Mutating an antibody against a plant chromo domain protein

A lone tryptophan sits among the strands, helices and loops that form this binding site on a chromo domain-containing protein from rosids. The binder is an antibody Fv with a heavy chain (HC) and a light chain (LC). Every structure and binding effect here is computed, not measured.

Target sequence: MKDLSRDESKRAPITVVTAFDKDVEYILADRVIQKRGVPNYTEYLVKWKGLPDSEVSWERGDTLWQFTEHIQQYKDEDATMTS

Starting design: VH: EVQLQQSGAELVKPGASVKLSCTASGFDVKLSYMHWVKQRPEQGLEWIGRILEIIGEIKYDPKFQGKATITADTSSNTAYLQLSSLTSEDTAVYYCARGTNLGYWGQGTTLTVSS VL: DIVLTQSQKFMSTSVGDRVSVTCKASQNYGNLEAWYQQKPGQSPKALIYSATSRYSGVPDRFTGSGSGTDFTLTISNVQSEDLAEYFCQQQDITTITFGGGTKLEIK

Predicted complex (target, then binder):
Amino acid sequence: MKDLSRDESKRAPITVVTAFDKDVEYILADRVIQKRGVPNYTEYLVKWKGLPDSEVSWERGDTLWQFTEHIQQYKDEDATMTS
Amino acid sequence: EVQLQQSGAELVKPGASVKLSCTASGFDVKLSYMHWVKQRPEQGLEWIGRILEIIGEIKYDPKFQGKATITADTSSNTAYLQLSSLTSEDTAVYYCARGTNLGYWGQGTTLTVSS
Amino acid sequence: DIVLTQSQKFMSTSVGDRVSVTCKASQNYGNLEAWYQQKPGQSPKALIYSATSRYSGVPDRFTGSGSGTDFTLTISNVQSEDLAEYFCQQQDITTITFGGGTKLEIK
């Protein structure tokens, strides 16, 4: 019998894959992930509302579609104070 | 307003160690990447390393592994660069910078290593 | 290791001209490329991030362009206060590298 936990290459609907059951407090950082054979993608370091700092996690930008305002606020703040 | 205030100029002897500081205001040091960059006359800019305190990440350019130690103190909102076993090659201006893209820079600290 | 080359170490131009500072990466690290201005006696000031995006307060006469391995900072309508050294910078997930710099003199 096949082990289903190892067979999960999930092609979930947007709401299942990207619908976190927790809310974003703010975005702390970003990074670009380079993997052989795939286009580069961005990850964001997320501070989750109501969770301690130890629960911050890197999340793919394409899974954070509900939080575009948080991402934009982070980009604005990371880009300030050059003048 | 974001500001990075670095410690004053240092004159030290070869073989000693030094600890340079970078105090932030307008943001929490724990929550942003903090970088250190070295500049010697005619040598341009060299990235030393960075710290992101909230996740415990510290990374160094291999050239500075063993030479540099980067720390942060969240209670004083200050990042530090410690340089050990100083030689004349360590004479430079040292900058701190904030953010994933080094968007904001401190004023620099001049370190002179001289006998 | 990222090797980032600014082949023009020194350039001279006149007020009102257009000048282009070039930067070549040893391989394609994506568009995490930036430009910095350092005026004499000052710390570096960020101009451009992500190859093409201007920081707040940077005049629109500064334009970043390019992708892959070839990047350019273009300064249109050069002003006397643009006298500075210009550095490109590239990063990947583990390291950050600066170009050797290009000194711009204004006649």

Numbering runs sequentially along each chain, and residues without an HC or LC label belong to the target. In the starting model, HC CDR1 and CDR2 cover Leu28, Ala29, Asp53 and Trp58, while HC CDR3 reaches Asp30, Tyr74, Glu77 and Asp78. The LC meets the stretch from Arg31 to Gln34, as well as Ala79. Each round is compared with the baseline, the best design so far.

Round 1. What happens to binding with arginine in place of HC Lys30 and glutamine in place of LC Leu32?

Result: It likely goes up, and this becomes the baseline. Both CDR1 positions keep their roles, HC Arg30 forming a salt bridge with Asp53 and LC Gln32 resting against Val32. Elsewhere, HC Tyr104 gains a hydrogen bond to the Thr80 backbone, HC Thr100 loses one to Asp30, and HC Ile55 trades Trp58 for Val56. Neither mutation can be credited alone.

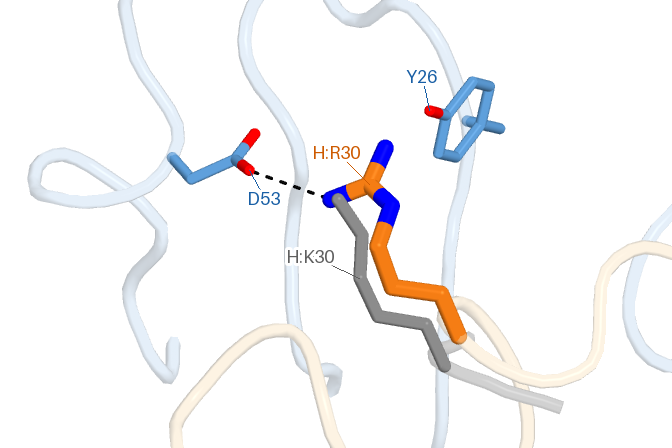
Arginine in place of HC Lys30 near Tyr26 and Asp53, with the old side chain gray, the new one orange and target residues blue. Throughout, dashed lines are the polar contacts of just the one model drawn; the text counts only contacts that most of the models share.

Round 2. How would binding shift with tyrosine in place of HC Arg98, serine in place of HC Thr100 and glycine in place of LC Asn28?

Result: It would likely weaken sharply, so the baseline stays. Light contacts from HC Arg98 to Glu77 and from LC Asn28 to Gln34 disappear. HC Ser100 still bonds to Tyr74, but its backbone lets go of Asp78.

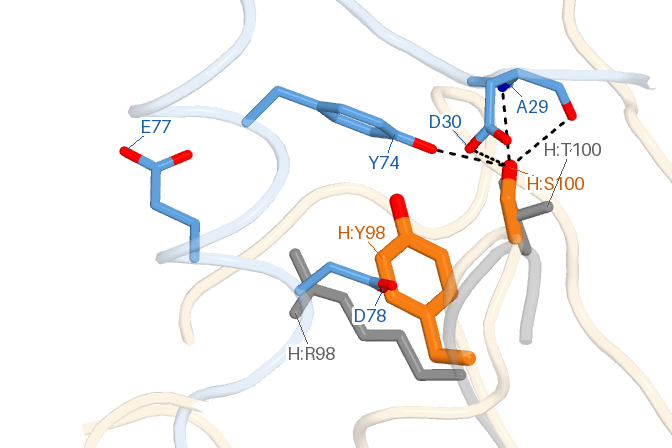
Serine in place of HC Thr100 and tyrosine in place of HC Arg98, near Asp30, Tyr74, Glu77 and Asp78.

Round 3. Is serine in place of HC Thr100, by itself, positive, negative or null for affinity?

Result: Null, most likely, and it is not kept. Serine retains a hydroxyl, which suits bonding to Tyr74, and a new bond to the Asp30 backbone may offset the one lost to Asp78. The previous drop therefore probably involves the other mutations.

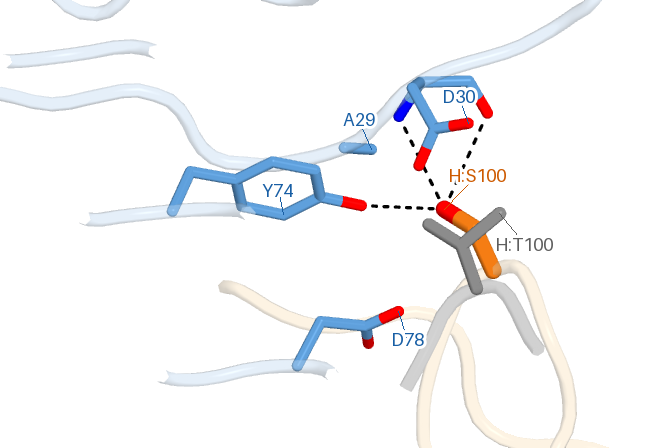
Serine in place of HC Thr100, near Asp30, Tyr74 and Asp78.

Round 4. What happens to binding with leucine in place of LC Tyr29?

Result: It likely stays put, as does the baseline. This CDR1 residue hydrogen-bonds to Gln34 through its backbone, which leucine also does, so the aromatic ring seems dispensable.

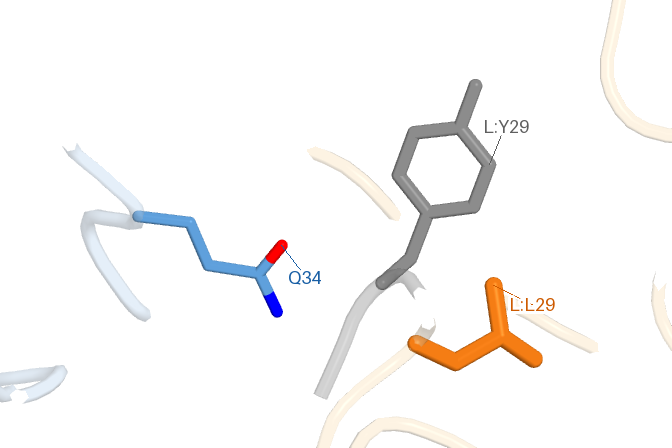
Leucine in place of LC Tyr29, beside Gln34.

Round 5. How would binding shift with aspartate in place of LC Ile93?

Result: It would likely weaken, and the mutation is dropped. The CDR3 isoleucine brushes Arg31, Val32 and Ile33, whereas aspartate finds no lasting partner, even in Arg31. A charge that sheds water without pairing up may be costly here.

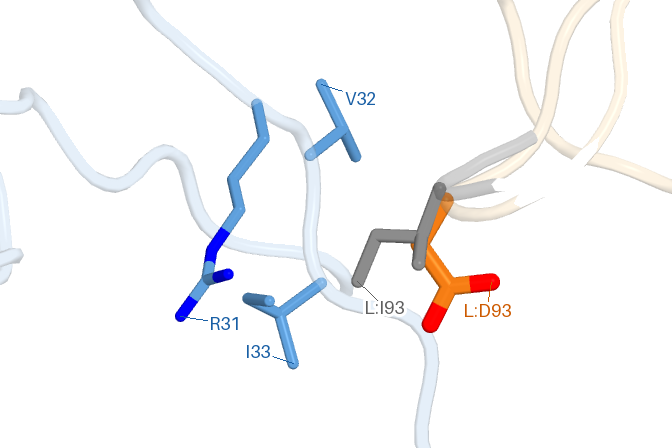
Aspartate in place of LC Ile93, near Arg31, Val32 and Ile33.

Round 6. How do phenylalanine in place of LC Gln32 and methionine in place of LC Ser56 rate for affinity?

Result: Negative, most likely, so neither stays. The ring spreads across Asp30, Arg31 and Val32, but LC Met56 in CDR2 loses serine's backbone-to-backbone bond with Ala79, and HC Tyr104 leaves Thr80. The added packing may not repay those losses.

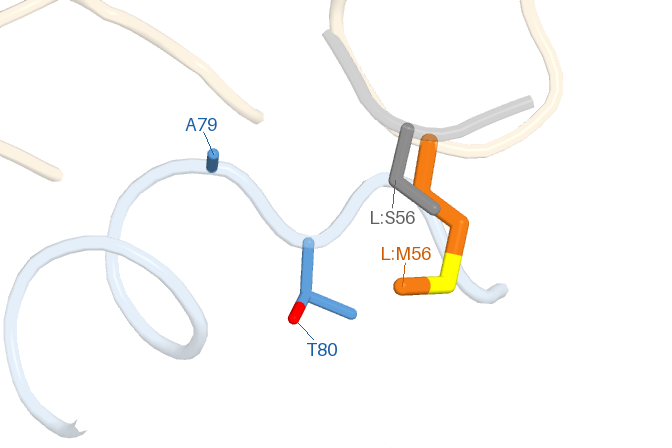
Methionine in place of LC Ser56, near Ala79 and Thr80.

Round 7. What happens to binding with asparagine in place of HC Gly99 and histidine in place of HC Thr100?

Result: It likely falls steeply, and the baseline holds. Asparagine only grazes the target, and histidine leans on Tyr74 without threonine's hydrogen bonds to Tyr74 and Asp78. The antibody shifts position, suggesting that this part of CDR3 has little spare room.

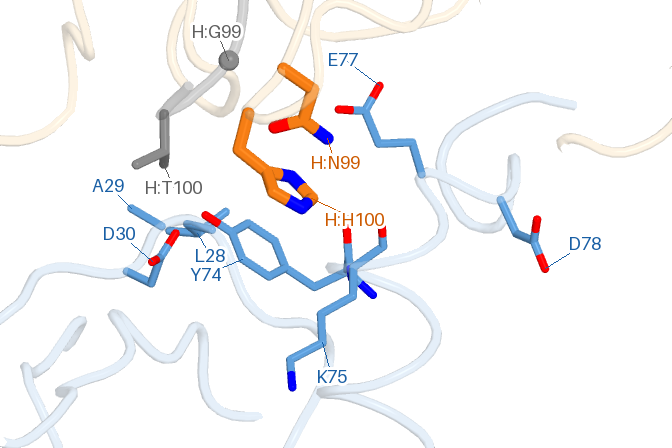
Histidine in place of HC Thr100 and asparagine in place of HC Gly99, near Asp30, Tyr74, Glu77 and Asp78.

Round 8. How would binding shift with serine in place of HC Gly99 and isoleucine in place of LC Tyr29?

Result: It would probably weaken, so both are dropped. Serine adds a hydrogen bond to Asp78, but isoleucine loses the backbone bond to Gln34 that leucine preserved. Isoleucine's branching close to the backbone could be responsible, as could the loss of glycine's flexibility.

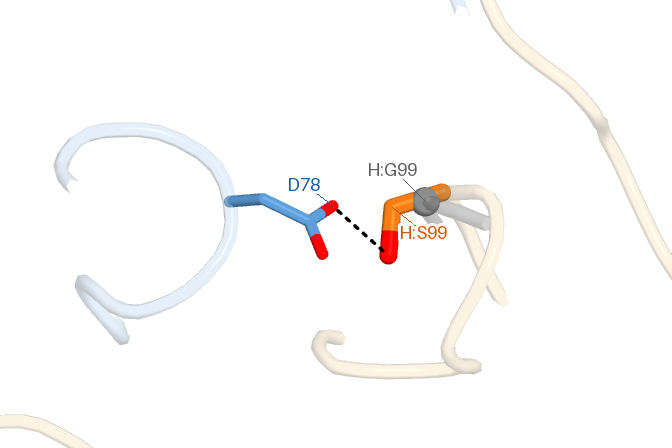
Serine in place of HC Gly99, beside Asp78.

Round 9. Are phenylalanine in place of HC Asn101 and isoleucine in place of HC Tyr104 positive, negative or null for affinity?

Result: Strongly negative, most likely, and neither is kept. Phenylalanine cannot supply asparagine's hydrogen bond to Asp78. Isoleucine still touches Met81 but gives up tyrosine's bonds to the Glu77 and Thr80 backbones and its packing against Thr80 and Thr82. This stretch appears to reward polar partners.

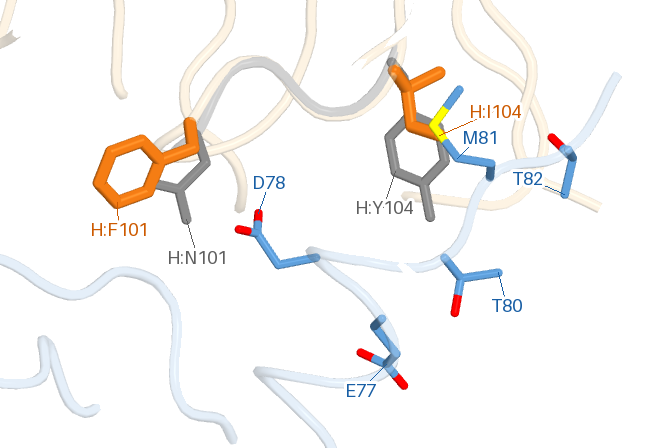
Isoleucine in place of HC Tyr104 and phenylalanine in place of HC Asn101, near Glu77, Asp78, Thr80 and Met81.

Round 10. What happens to binding with phenylalanine in place of LC Tyr55?

Result: It likely goes up, and the mutation joins the baseline. Either ring at this CDR2 position lies against Ala79 and Met81, and removing the hydroxyl plausibly suits those nonpolar neighbours. LC Gln32 also gains a hydrogen bond to the Val32 backbone.

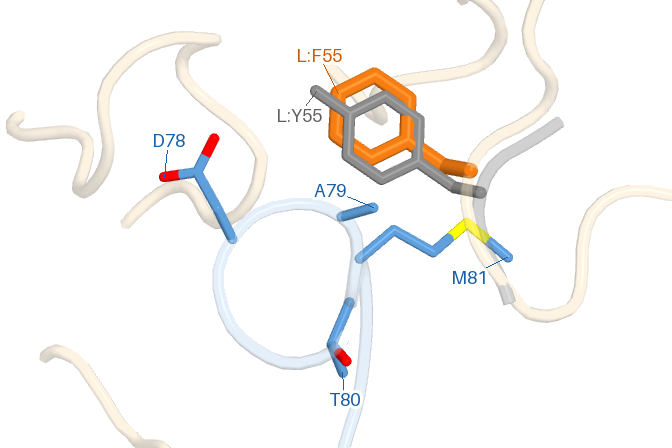
Phenylalanine in place of LC Tyr55, near Ala79 and Met81.

Round 11. How would binding shift with isoleucine in place of HC Tyr33, threonine in place of HC Ile54 and glutamine in place of HC Asn101?

Result: It would likely weaken greatly, leaving the baseline unchanged. HC Ile33 still meets Ala29, and HC Thr54 still meets Leu28 and Asp53, though both side chains are smaller. The longer glutamine misses the hydrogen bond to Asp78. Any of these could contribute.

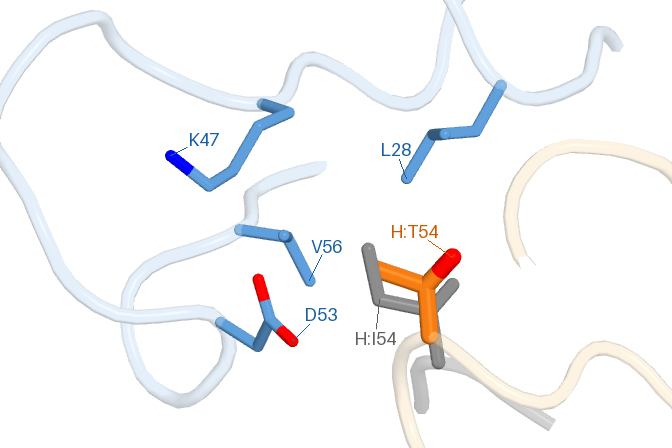
Threonine in place of HC Ile54, near Leu28, Lys47 and Asp53.

Round 12. How do tyrosine in place of HC Arg98 and arginine in place of HC Gly99 rate for affinity?

Result: Strongly negative, most likely, so both are discarded. Tyrosine loses arginine's bond to the Glu77 backbone, and HC Arg99 rests against Asp78 without forming a salt bridge. Both variants carrying HC Tyr98 fare badly, which casts suspicion on it without isolating it.

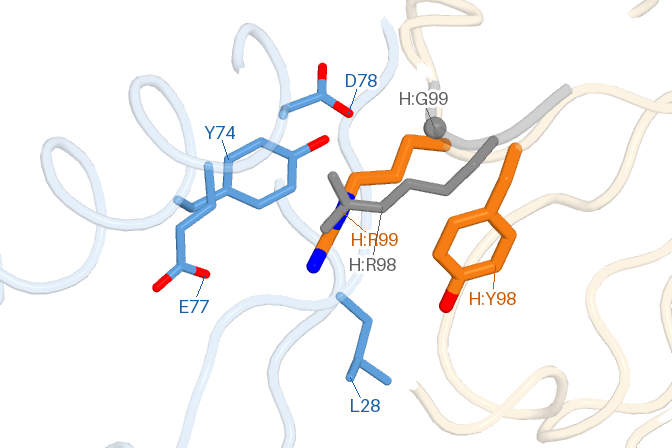
Arginine in place of HC Gly99 and tyrosine in place of HC Arg98, near Glu77 and Asp78.

Round 13. What happens to binding with histidine in place of HC Ser32, proline in place of HC Glu53 and arginine in place of HC Asn101?

Result: It likely goes up, and all three enter the baseline. Where asparagine bonded only to Asp78, the long, positive HC Arg101 forms salt bridges with Asp30 and Asp78. HC His32 makes a new contact with Glu77, and HC Arg98 gains a salt bridge to that residue. HC Pro53, like the glutamate before it, has no stable contact. A better charge match with this acidic patch is a plausible explanation.

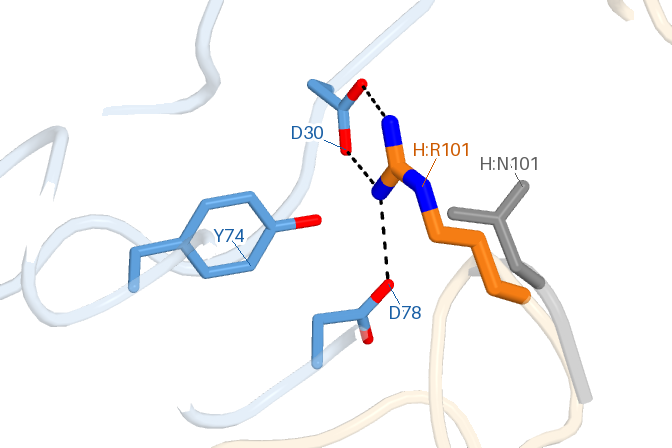
Arginine in place of HC Asn101, near Asp30, Tyr74 and Asp78.

Round 14. How would binding shift with lysine in place of HC Arg30, asparagine in place of HC Arg101 and valine in place of LC Ile93?

Result: It would probably weaken, so the baseline stands. Lysine still pairs with Asp53, and valine settles against Arg31. Asparagine hydrogen-bonds to Asp78, but the CDR3 salt bridges to Asp30, Glu77 and Asp78 vanish, which fits the charge explanation.

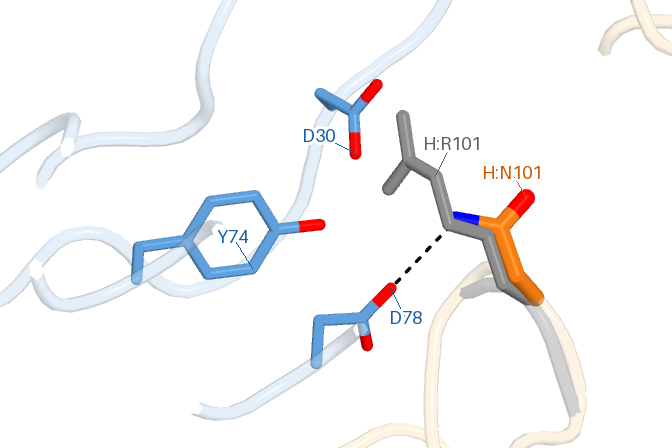
Asparagine in place of HC Arg101, near Asp30, Tyr74 and Asp78.

Round 15. Are proline in place of HC Gly99, leucine in place of HC Arg101 and phenylalanine in place of LC Tyr49 positive, negative or null for affinity?

Result: Strongly negative, most likely, and none is kept. The antibody cannot be placed reliably, so contacts cannot explain the drop. Proline may distort CDR3, and leucine removes the charge facing Asp30 and Asp78. What becomes of the LC framework contact with Ala79 is unknown.

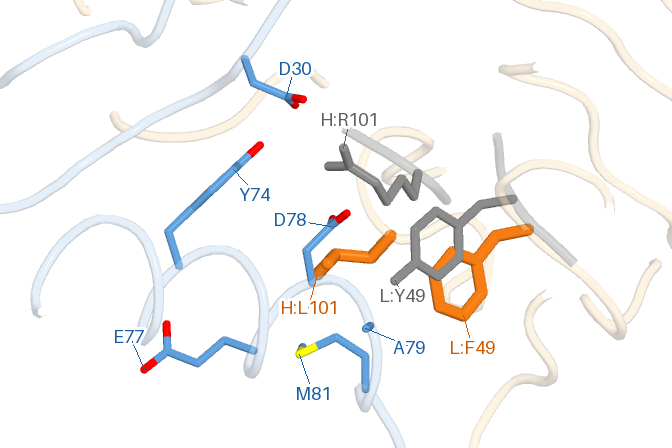
Leucine in place of HC Arg101 and phenylalanine in place of LC Tyr49, shown with Asp30, Asp78 and Ala79.

Round 16. What happens to binding with proline in place of HC Ile54?

Result: It likely goes down, so isoleucine stays. Proline at this CDR2 position touches Asp53 but no longer Leu28 or Lys47, and the salt bridges of HC Arg30 and HC Arg98 are lost. Its compact, rigid ring probably covers the surface less well.

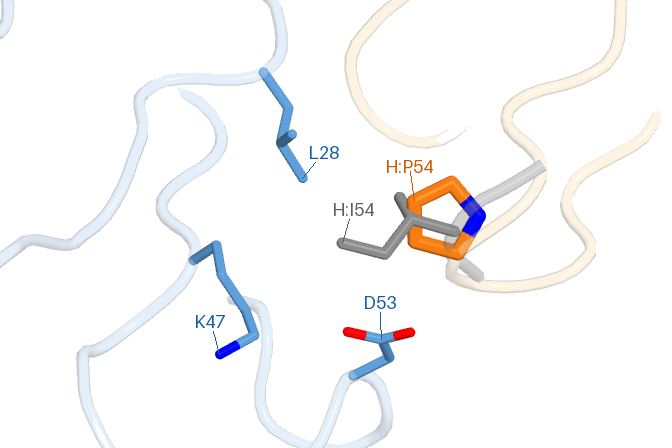
Proline in place of HC Ile54, near Leu28, Lys47 and Asp53.

Round 17. How would binding shift with lysine in place of HC Arg98, leucine in place of HC Arg101 and leucine in place of LC Gly30?

Result: It would likely weaken, and the baseline remains. Lysine keeps the Glu77 salt bridge but not the bond to its backbone. HC Leu101 lies against Asp78 and Ala79 with no charge to pair, while LC Leu30 loses glycine's backbone bond to Gln34.

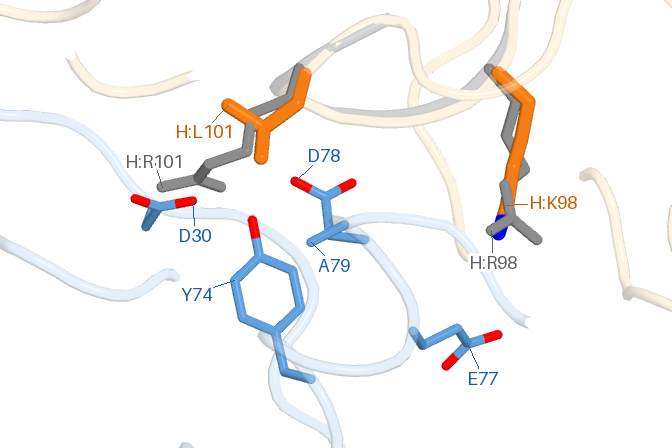
Leucine in place of HC Arg101 and lysine in place of HC Arg98, near Asp30, Glu77 and Asp78.

The best design overall comes from round 13 and is predicted to bind far better than the start, with a confidently modelled interface. It carries HC Arg30, HC His32, HC Pro53, HC Arg101, LC Gln32 and LC Phe55.

Final design: VH: EVQLQQSGAELVKPGASVKLSCTASGFDVRLHYMHWVKQRPEQGLEWIGRILPIIGEIKYDPKFQGKATITADTSSNTAYLQLSSLTSEDTAVYYCARGTRLGYWGQGTTLTVSS VL: DIVLTQSQKFMSTSVGDRVSVTCKASQNYGNQEAWYQQKPGQSPKALIYSATSRFSGVPDRFTGSGSGTDFTLTISNVQSEDLAEYFCQQQDITTITFGGGTKLEIK

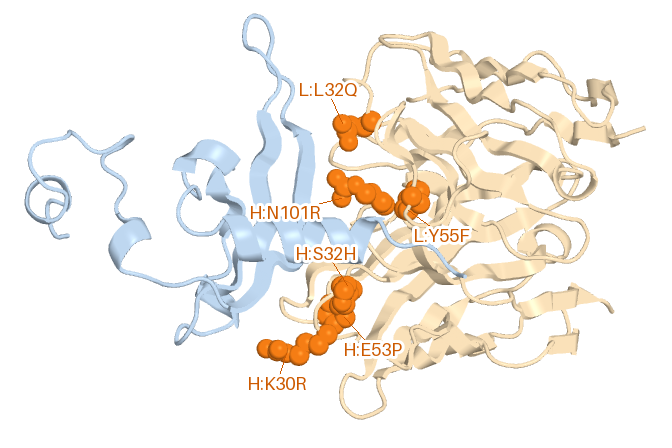
The final complex, with the target pale blue, the binder pale orange and side chains that differ from the start as orange spheres.

What does this target want? The predictions favor positive charge facing its acidic residues: HC Arg101 at Asp30 and Asp78, HC Arg98 at Glu77, and HC Arg30 at Asp53. They also lean toward keeping HC Gly99 small and HC Tyr104 along Thr80 to Thr82, although all of this rests on combined mutations.

Single mutations support threonine or serine at HC position 100 beside Tyr74, the hydrophobic HC Ile54 over Leu28, and the nonpolar ring of LC Phe55 against Ala79 and Met81. The predictions disfavor proline at HC position 54, aspartate at LC position 93, and combinations that crowd HC positions 99 and 100, strip CDR3 of its polar contacts, or break LC backbone bonds to Gln34 and Ala79.